# Reading the surface of YajD through antibody substitutions

How does an antibody grip a surface where greasy side chains sit among charges of both signs? Covering the greasy parts releases ordered water, but every polar group covered along with them needs a new partner. This site on YajD, a putative HNH nuclease from Bacillota, poses that problem across both helices and loops.

All structures and outcomes here are computed, so each verdict reflects a predicted interface score and no measured affinity.

Target: MLKSCAYCGGIHKHGQRCPSKPAATKKTTYIDRFRWSRAWKSKRAYIADRDKHLCQVCLRNLHNTQIQYNFIDLEVHHIEPIADAWDKRLDDDNLISLCRYHHELAEKGLITKDKLKNIIRESTPGVLD

Starting antibody Fv: VH: QVQLVQSGAEVKKPGASVKVSCKASGYTFTYYSIHWVRQAPGQGLEWMGRIDPFDGDTKYAPRLQDRVTMTRDTSTSTVYMELSSLRSEDTAVYYCARENYRDLFSFDYWGQGTTVTVSS VL: DVVMTQSPLSLPVTLGQPASISCKSSQSYNPKVSRLFVNWFQQRPGQSPRRLIYEVSKRASGVPDRFSGSGSGTDFTLKISRVEAEDVGVYYCMQGLQTPYTFGQGTRLEIK

HC and LC mark the antibody's heavy and light chains, and residues without either label belong to the target. Numbering runs sequentially along each chain, without an antibody numbering scheme. Each candidate is built on the current lead and compared with it, beginning with the starting design.

## 1. HC p.Leu104Ile

In CDR-H3, HC p.Leu104Ile is predicted to improve binding and gives a new lead. The leucine lies against Lys52, Leu54 and Leu59, with its backbone hydrogen-bonded to Tyr69. Isoleucine trades that arrangement for packing against Lys52 and Tyr69.

Tyr69 also exchanges a backbone partner, LC Leu36, for LC Gly96. HC Tyr31 gains Asn118 and Glu122, while LC Lys32 leaves Phe71. Branching closer to the backbone may help the surrounding loops settle differently.

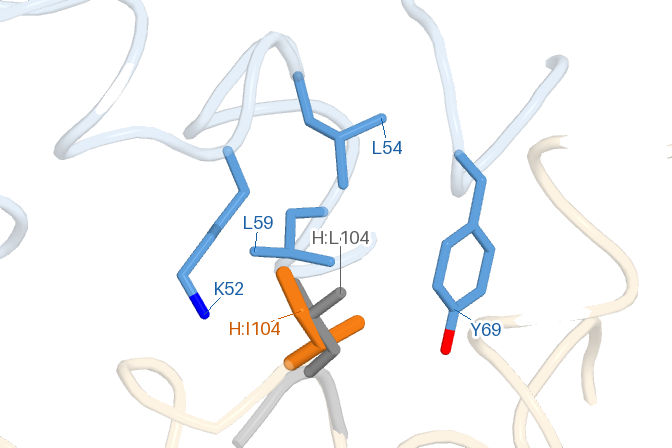
HC p.Leu104Ile, with the old side chain in gray, the new one in orange, and target Lys52, Leu54, Leu59 and Tyr69 in blue. Only one of the repeated predictions is pictured each time, with dashes for its possible hydrogen bonds; some don't hold up in repeat predictions, and the text doesn't count them.

## 2. HC p.Asp52Asn

The CDR-H2 substitution HC p.Asp52Asn is inferior by the score. Aspartate forms a salt bridge with Lys115, whereas asparagine only grazes that lysine and its neighbors. LC Lys32 regains Phe71, but HC Tyr31 loses Asn118. Since the old and new side chains are nearly the same size, the missing charge is the likely cost.

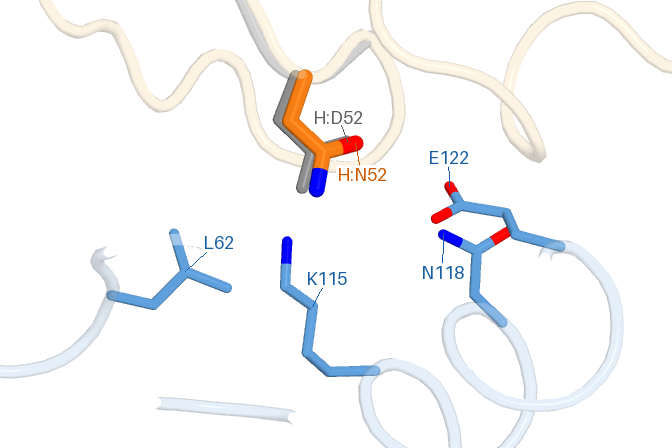
HC p.Asp52Asn among target Leu62, Lys115, Asn118 and Glu122.

## 3. LC p.Asn30Glu + LC p.Tyr101Asn

Together, LC p.Asn30Glu + LC p.Tyr101Asn are predicted to be strongly deleterious. In the current lead, LC Asn30 has no lasting target contact, while LC Tyr101 rests against Gln68 and hydrogen-bonds to it. The candidate cannot be placed reliably on the target, and this comparison cannot divide the blame.

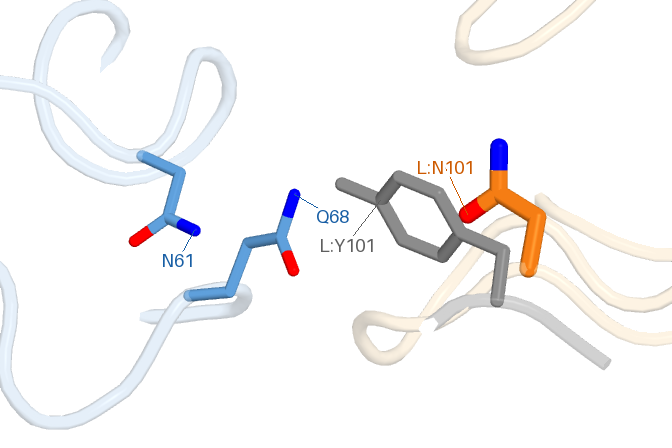
LC p.Tyr101Asn with target Asn61 and Gln68.

## 4. LC p.Asn30Asp

On its own, LC p.Asn30Asp is far inferior by the score. No dependable complex emerges, and the asparagine has no regular contact whose loss would explain why. Both candidates with an acid at this CDR-L1 position fare very poorly, which suggests that negative charge is unwelcome here.

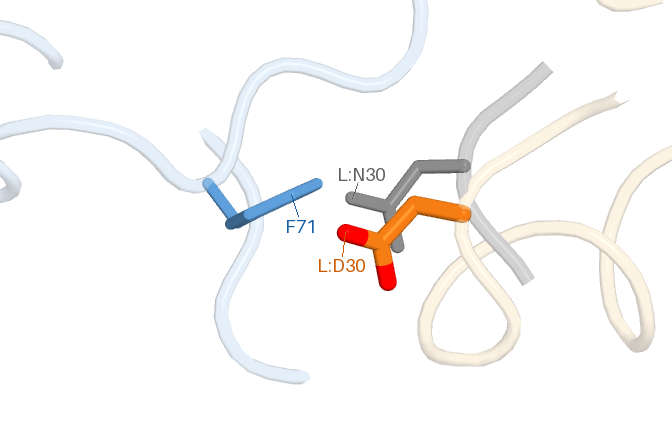
LC p.Asn30Asp shown with target Phe71.

## 5. LC p.Phe37His

LC p.Phe37His is predicted to impair binding. Phenylalanine supplies a nonpolar surface for Tyr69, and the smaller, more polar histidine ring is probably a poorer partner. The candidate's binding geometry is too uncertain to confirm this.

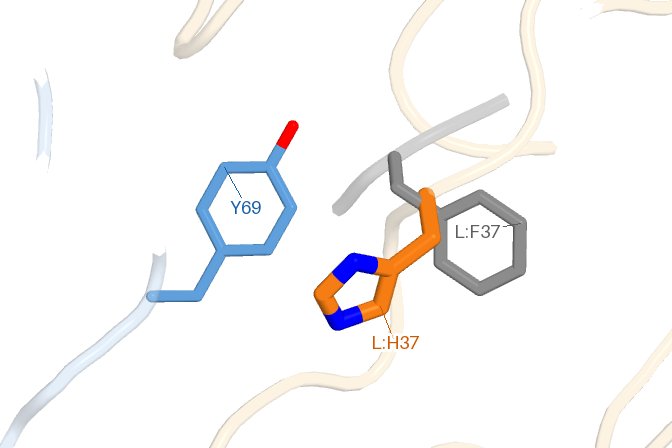
LC p.Phe37His beside target Tyr69.

## 6. HC p.Gly26Leu + HC p.Tyr101Arg

The pair HC p.Gly26Leu + HC p.Tyr101Arg is superior by the score, and both are carried forward. HC position 26 makes no persistent contact before or after. HC Tyr101 packs against Arg60 and Glu122, while its replacement puts a positive charge near the positive Arg60.

The antibody shifts on the target, HC Tyr31 loses Asn118 and Glu122, and LC Tyr101 stops packing against Gln68. These contacts do not explain the gain, and neither substitution can take sole credit.

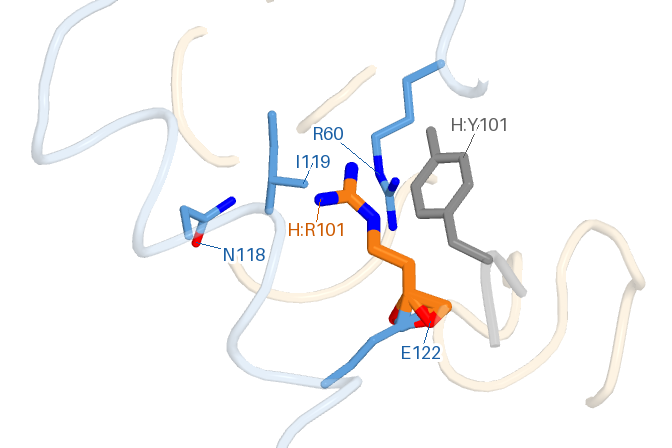
HC p.Tyr101Arg with target Arg60, Asn118, Ile119 and Glu122.

## 7. HC p.Arg50Ser

With HC p.Arg50Ser, binding is predicted to be severely impaired. The arginine reaches from CDR-H2 to hydrogen-bond with the backbone of Arg60. Serine is presumably too short to span that gap, although there is no trustworthy model of its complex to inspect.

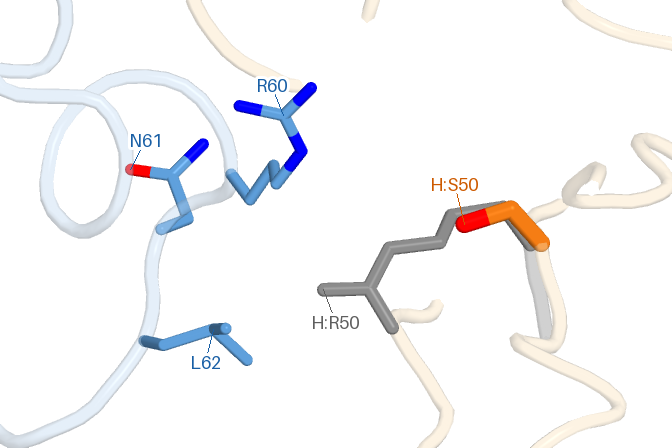
HC p.Arg50Ser with target Arg60, Asn61 and Leu62.

## 8. LC p.Tyr101Asn

Tested alone, LC p.Tyr101Asn is predicted to be deleterious. Tyrosine's hydrogen bond to Gln68 disappears, and asparagine finds no stable partner, probably for lack of reach. The bond from LC Gly96 to Tyr69 goes too. HC Tyr32 gains Asp129 and LC Lys58 moves away from the like-charged Lys52, apparently without making up the loss.

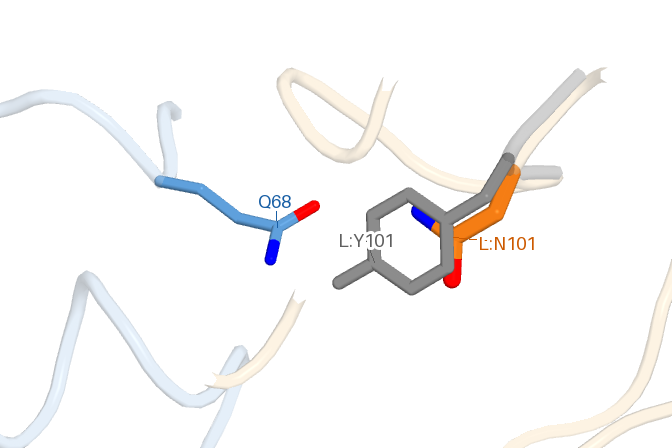
LC p.Tyr101Asn and target Gln68.

## 9. HC p.Ile104Leu + HC p.Phe105Asn

The candidate carrying HC p.Ile104Leu + HC p.Phe105Asn is inferior by the score. In the current lead, HC Ile104 lies against Lys52, Leu59 and Tyr69, whereas leucine meets Leu59 and Arg60. HC position 105 goes from brushing Tyr69 to brushing Gln68.

Packing appears elsewhere, at Asn61, Gln68 and Asn118, but LC Gly96 loses its bond to Tyr69. This fits the preference for isoleucine in candidate 1, though the paired change prevents a firm assignment.

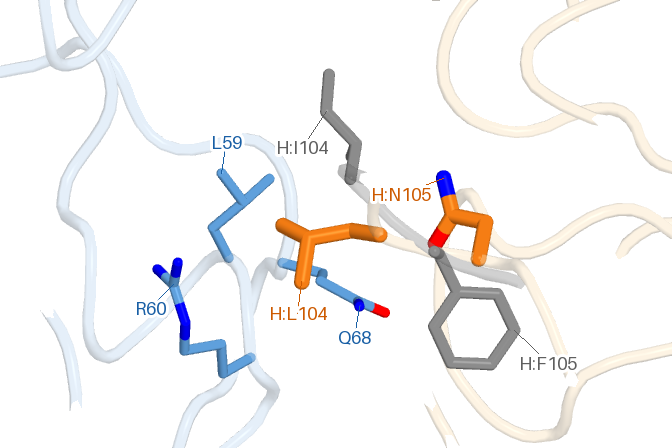
HC p.Ile104Leu + HC p.Phe105Asn with target Leu59, Arg60 and Gln68, the old binder overlaid on the new pose.

## 10. HC p.Glu99Met + HC p.Arg101Tyr

HC p.Glu99Met + HC p.Arg101Tyr is predicted to be beneficial and becomes the current lead. The restored tyrosine packs against Leu59 and Arg60, removing the close approach of positive charges. Methionine lightly touches Glu122, replacing a glutamate with no steady target partner. LC Tyr101 again rests on Gln68, while HC Ile104 loses Leu59.

Relief of repulsion near Arg60, and perhaps near Glu122, could account for the gain, but the substitutions are not tested separately.

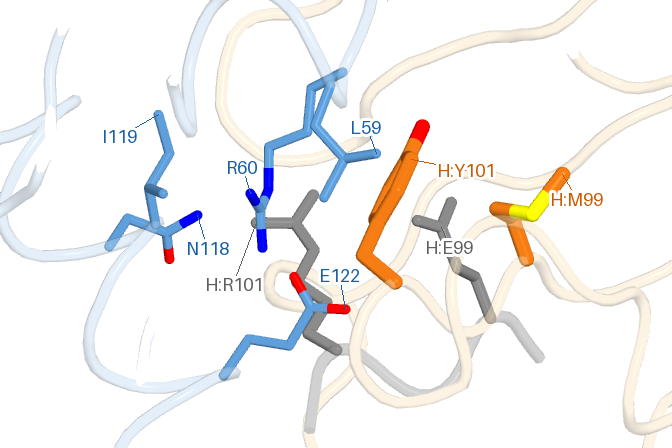
HC p.Glu99Met + HC p.Arg101Tyr with target Leu59, Arg60, Asn118, Ile119 and Glu122.

## 11. HC p.Arg50Thr

By the score, HC p.Arg50Thr is inferior to the current lead. Arginine here bonds to the backbone of Asn61, while threonine makes no sustained contact. HC Arg102 picks up Pro125 and LC Tyr101 bonds to Asn61, without rescuing the candidate. Taken with serine, this suggests that the position needs a long hydrogen-bond donor.

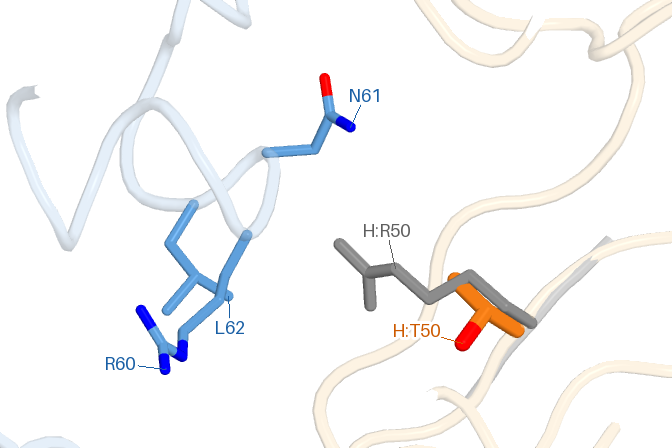
HC p.Arg50Thr with target Arg60, Asn61 and Leu62.

## 12. HC p.Lys59His + HC p.Arg102Thr

Combining HC p.Lys59His + HC p.Arg102Thr is predicted to impair binding greatly. In the current lead, HC Lys59 only skims Asn61. HC Arg102 does much more, bonding through its backbone to Lys52, bonding to the backbone of Glu122, and lying along Glu122 and Ser123. That makes the lost arginine the likelier cause, but neither change is isolated and the new binding geometry is unresolved.

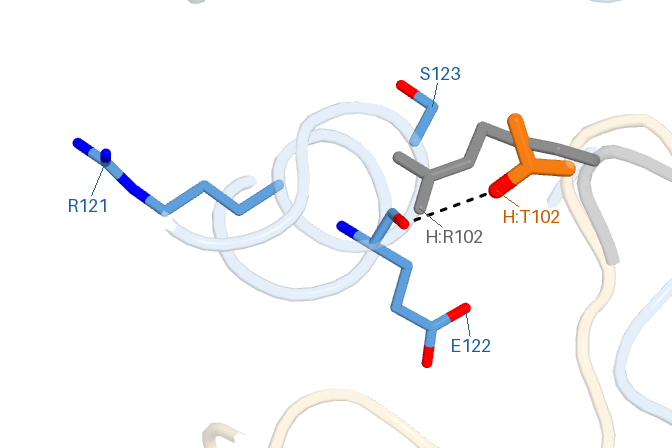
HC p.Arg102Thr with target Arg121, Glu122 and Ser123.

## 13. HC p.Phe105Asn

By itself, HC p.Phe105Asn is predicted to improve binding, and it is kept. Phenylalanine presses against Gln68, whereas asparagine sits lightly by Leu59, Gln68 and Tyr69. The backbone of LC Thr99 gains a hydrogen bond to Gln68, although HC Arg102 stops packing against Glu122.

Removing the ring may give Gln68 room to meet the light chain. The same substitution appears in the inferior candidate 9, so a companion change or a different background can mask a benefit.

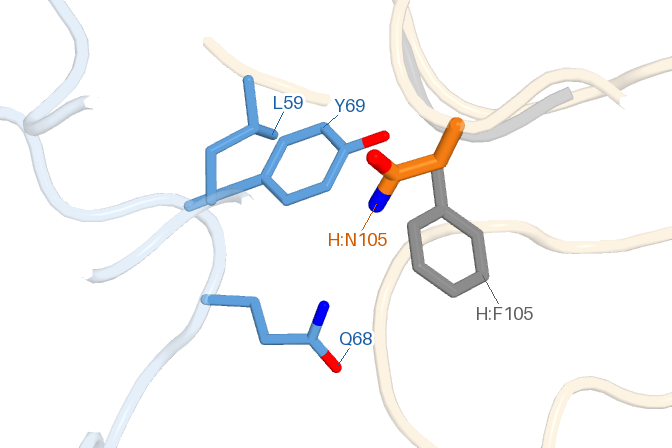
HC p.Phe105Asn among target Leu59, Gln68 and Tyr69.

## 14. HC p.Asp55Leu + HC p.Lys59Asp

The CDR-H2 pair HC p.Asp55Leu + HC p.Lys59Asp is predicted to be deleterious. Leucine touches Lys115 but cannot reproduce aspartate's salt bridge. HC position 59 exchanges packing against Asn61 for a hydrogen bond to it. The lost charge pairing is a plausible cause, echoing candidate 2, though the charge reversal may contribute.

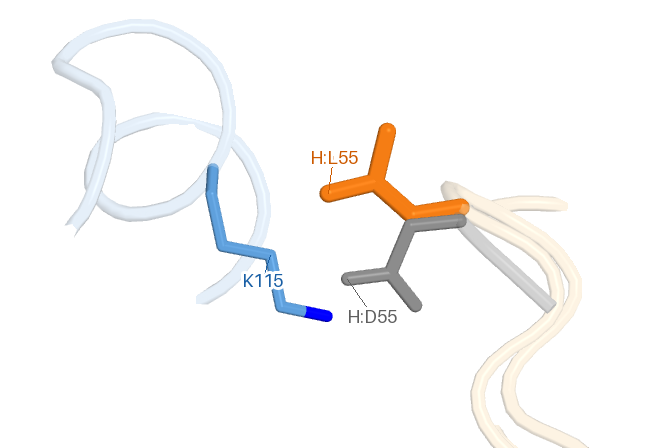
HC p.Asp55Leu beside target Lys115.

## 15. HC p.Thr30Leu

HC p.Thr30Leu is predicted to be neutral, and the current lead stands. Threonine bonds to Asn118 through both backbone and side chain, while leucine keeps only the backbone bond. The hydroxyl therefore seems dispensable.

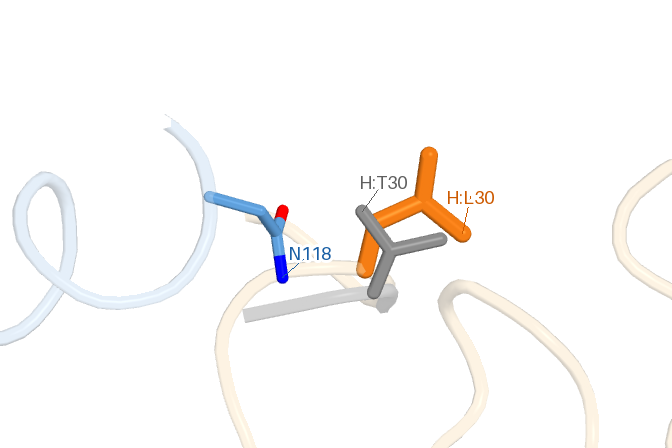
HC p.Thr30Leu beside target Asn118.

## What YajD asks of a binder

Candidate 13 is the best overall and is far superior to the start by the score, with a confidently modelled interface. Its net changes are HC p.Gly26Leu + HC p.Glu99Met + HC p.Leu104Ile + HC p.Phe105Asn.

Final design: VH: QVQLVQSGAEVKKPGASVKVSCKASLYTFTYYSIHWVRQAPGQGLEWMGRIDPFDGDTKYAPRLQDRVTMTRDTSTSTVYMELSSLRSEDTAVYYCARMNYRDINSFDYWGQGTTVTVSS VL: DVVMTQSPLSLPVTLGQPASISCKSSQSYNPKVSRLFVNWFQQRPGQSPRRLIYEVSKRASGVPDRFSGSGSGTDFTLKISRVEAEDVGVYYCMQGLQTPYTFGQGTRLEIK

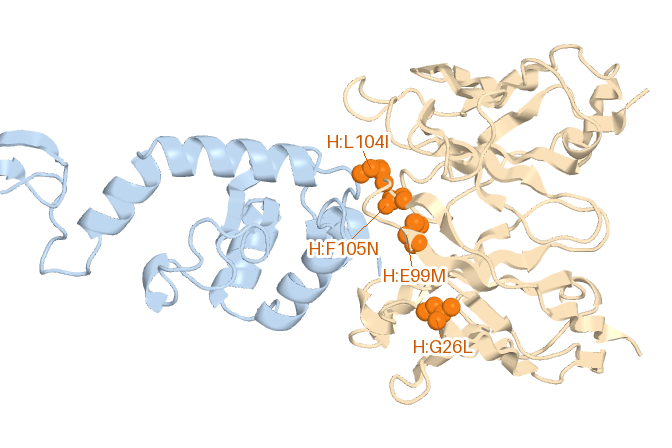
The final complex, with the target in pale blue, the binder in pale orange and side chains that differ from the start as orange spheres.

Around Tyr69 and Phe71, the predictions favor a nonpolar cradle. HC Ile104 and LC Phe37 have the most direct support, while LC Val33, LC Leu36 and LC Leu97 add untested packing. Nearby, Gln68 is best served by the reach of LC Tyr101 and the small, polar HC Asn105.

Across the charged surface, they favor HC Asp52 and probably HC Asp55 opposite Lys115, with HC Tyr31 and HC Phe54 covering the helix around Asn118. Long arginines suit the exposed target backbone, at HC position 50 and probably HC position 102. The best design lays HC Tyr101 over Leu59 and Arg60, although that position is only ever changed alongside another.

The predictions argue against an acid at LC position 30, histidine at LC position 37, shortening HC Arg50 or LC Tyr101, and removing the negative charges that face Lys115.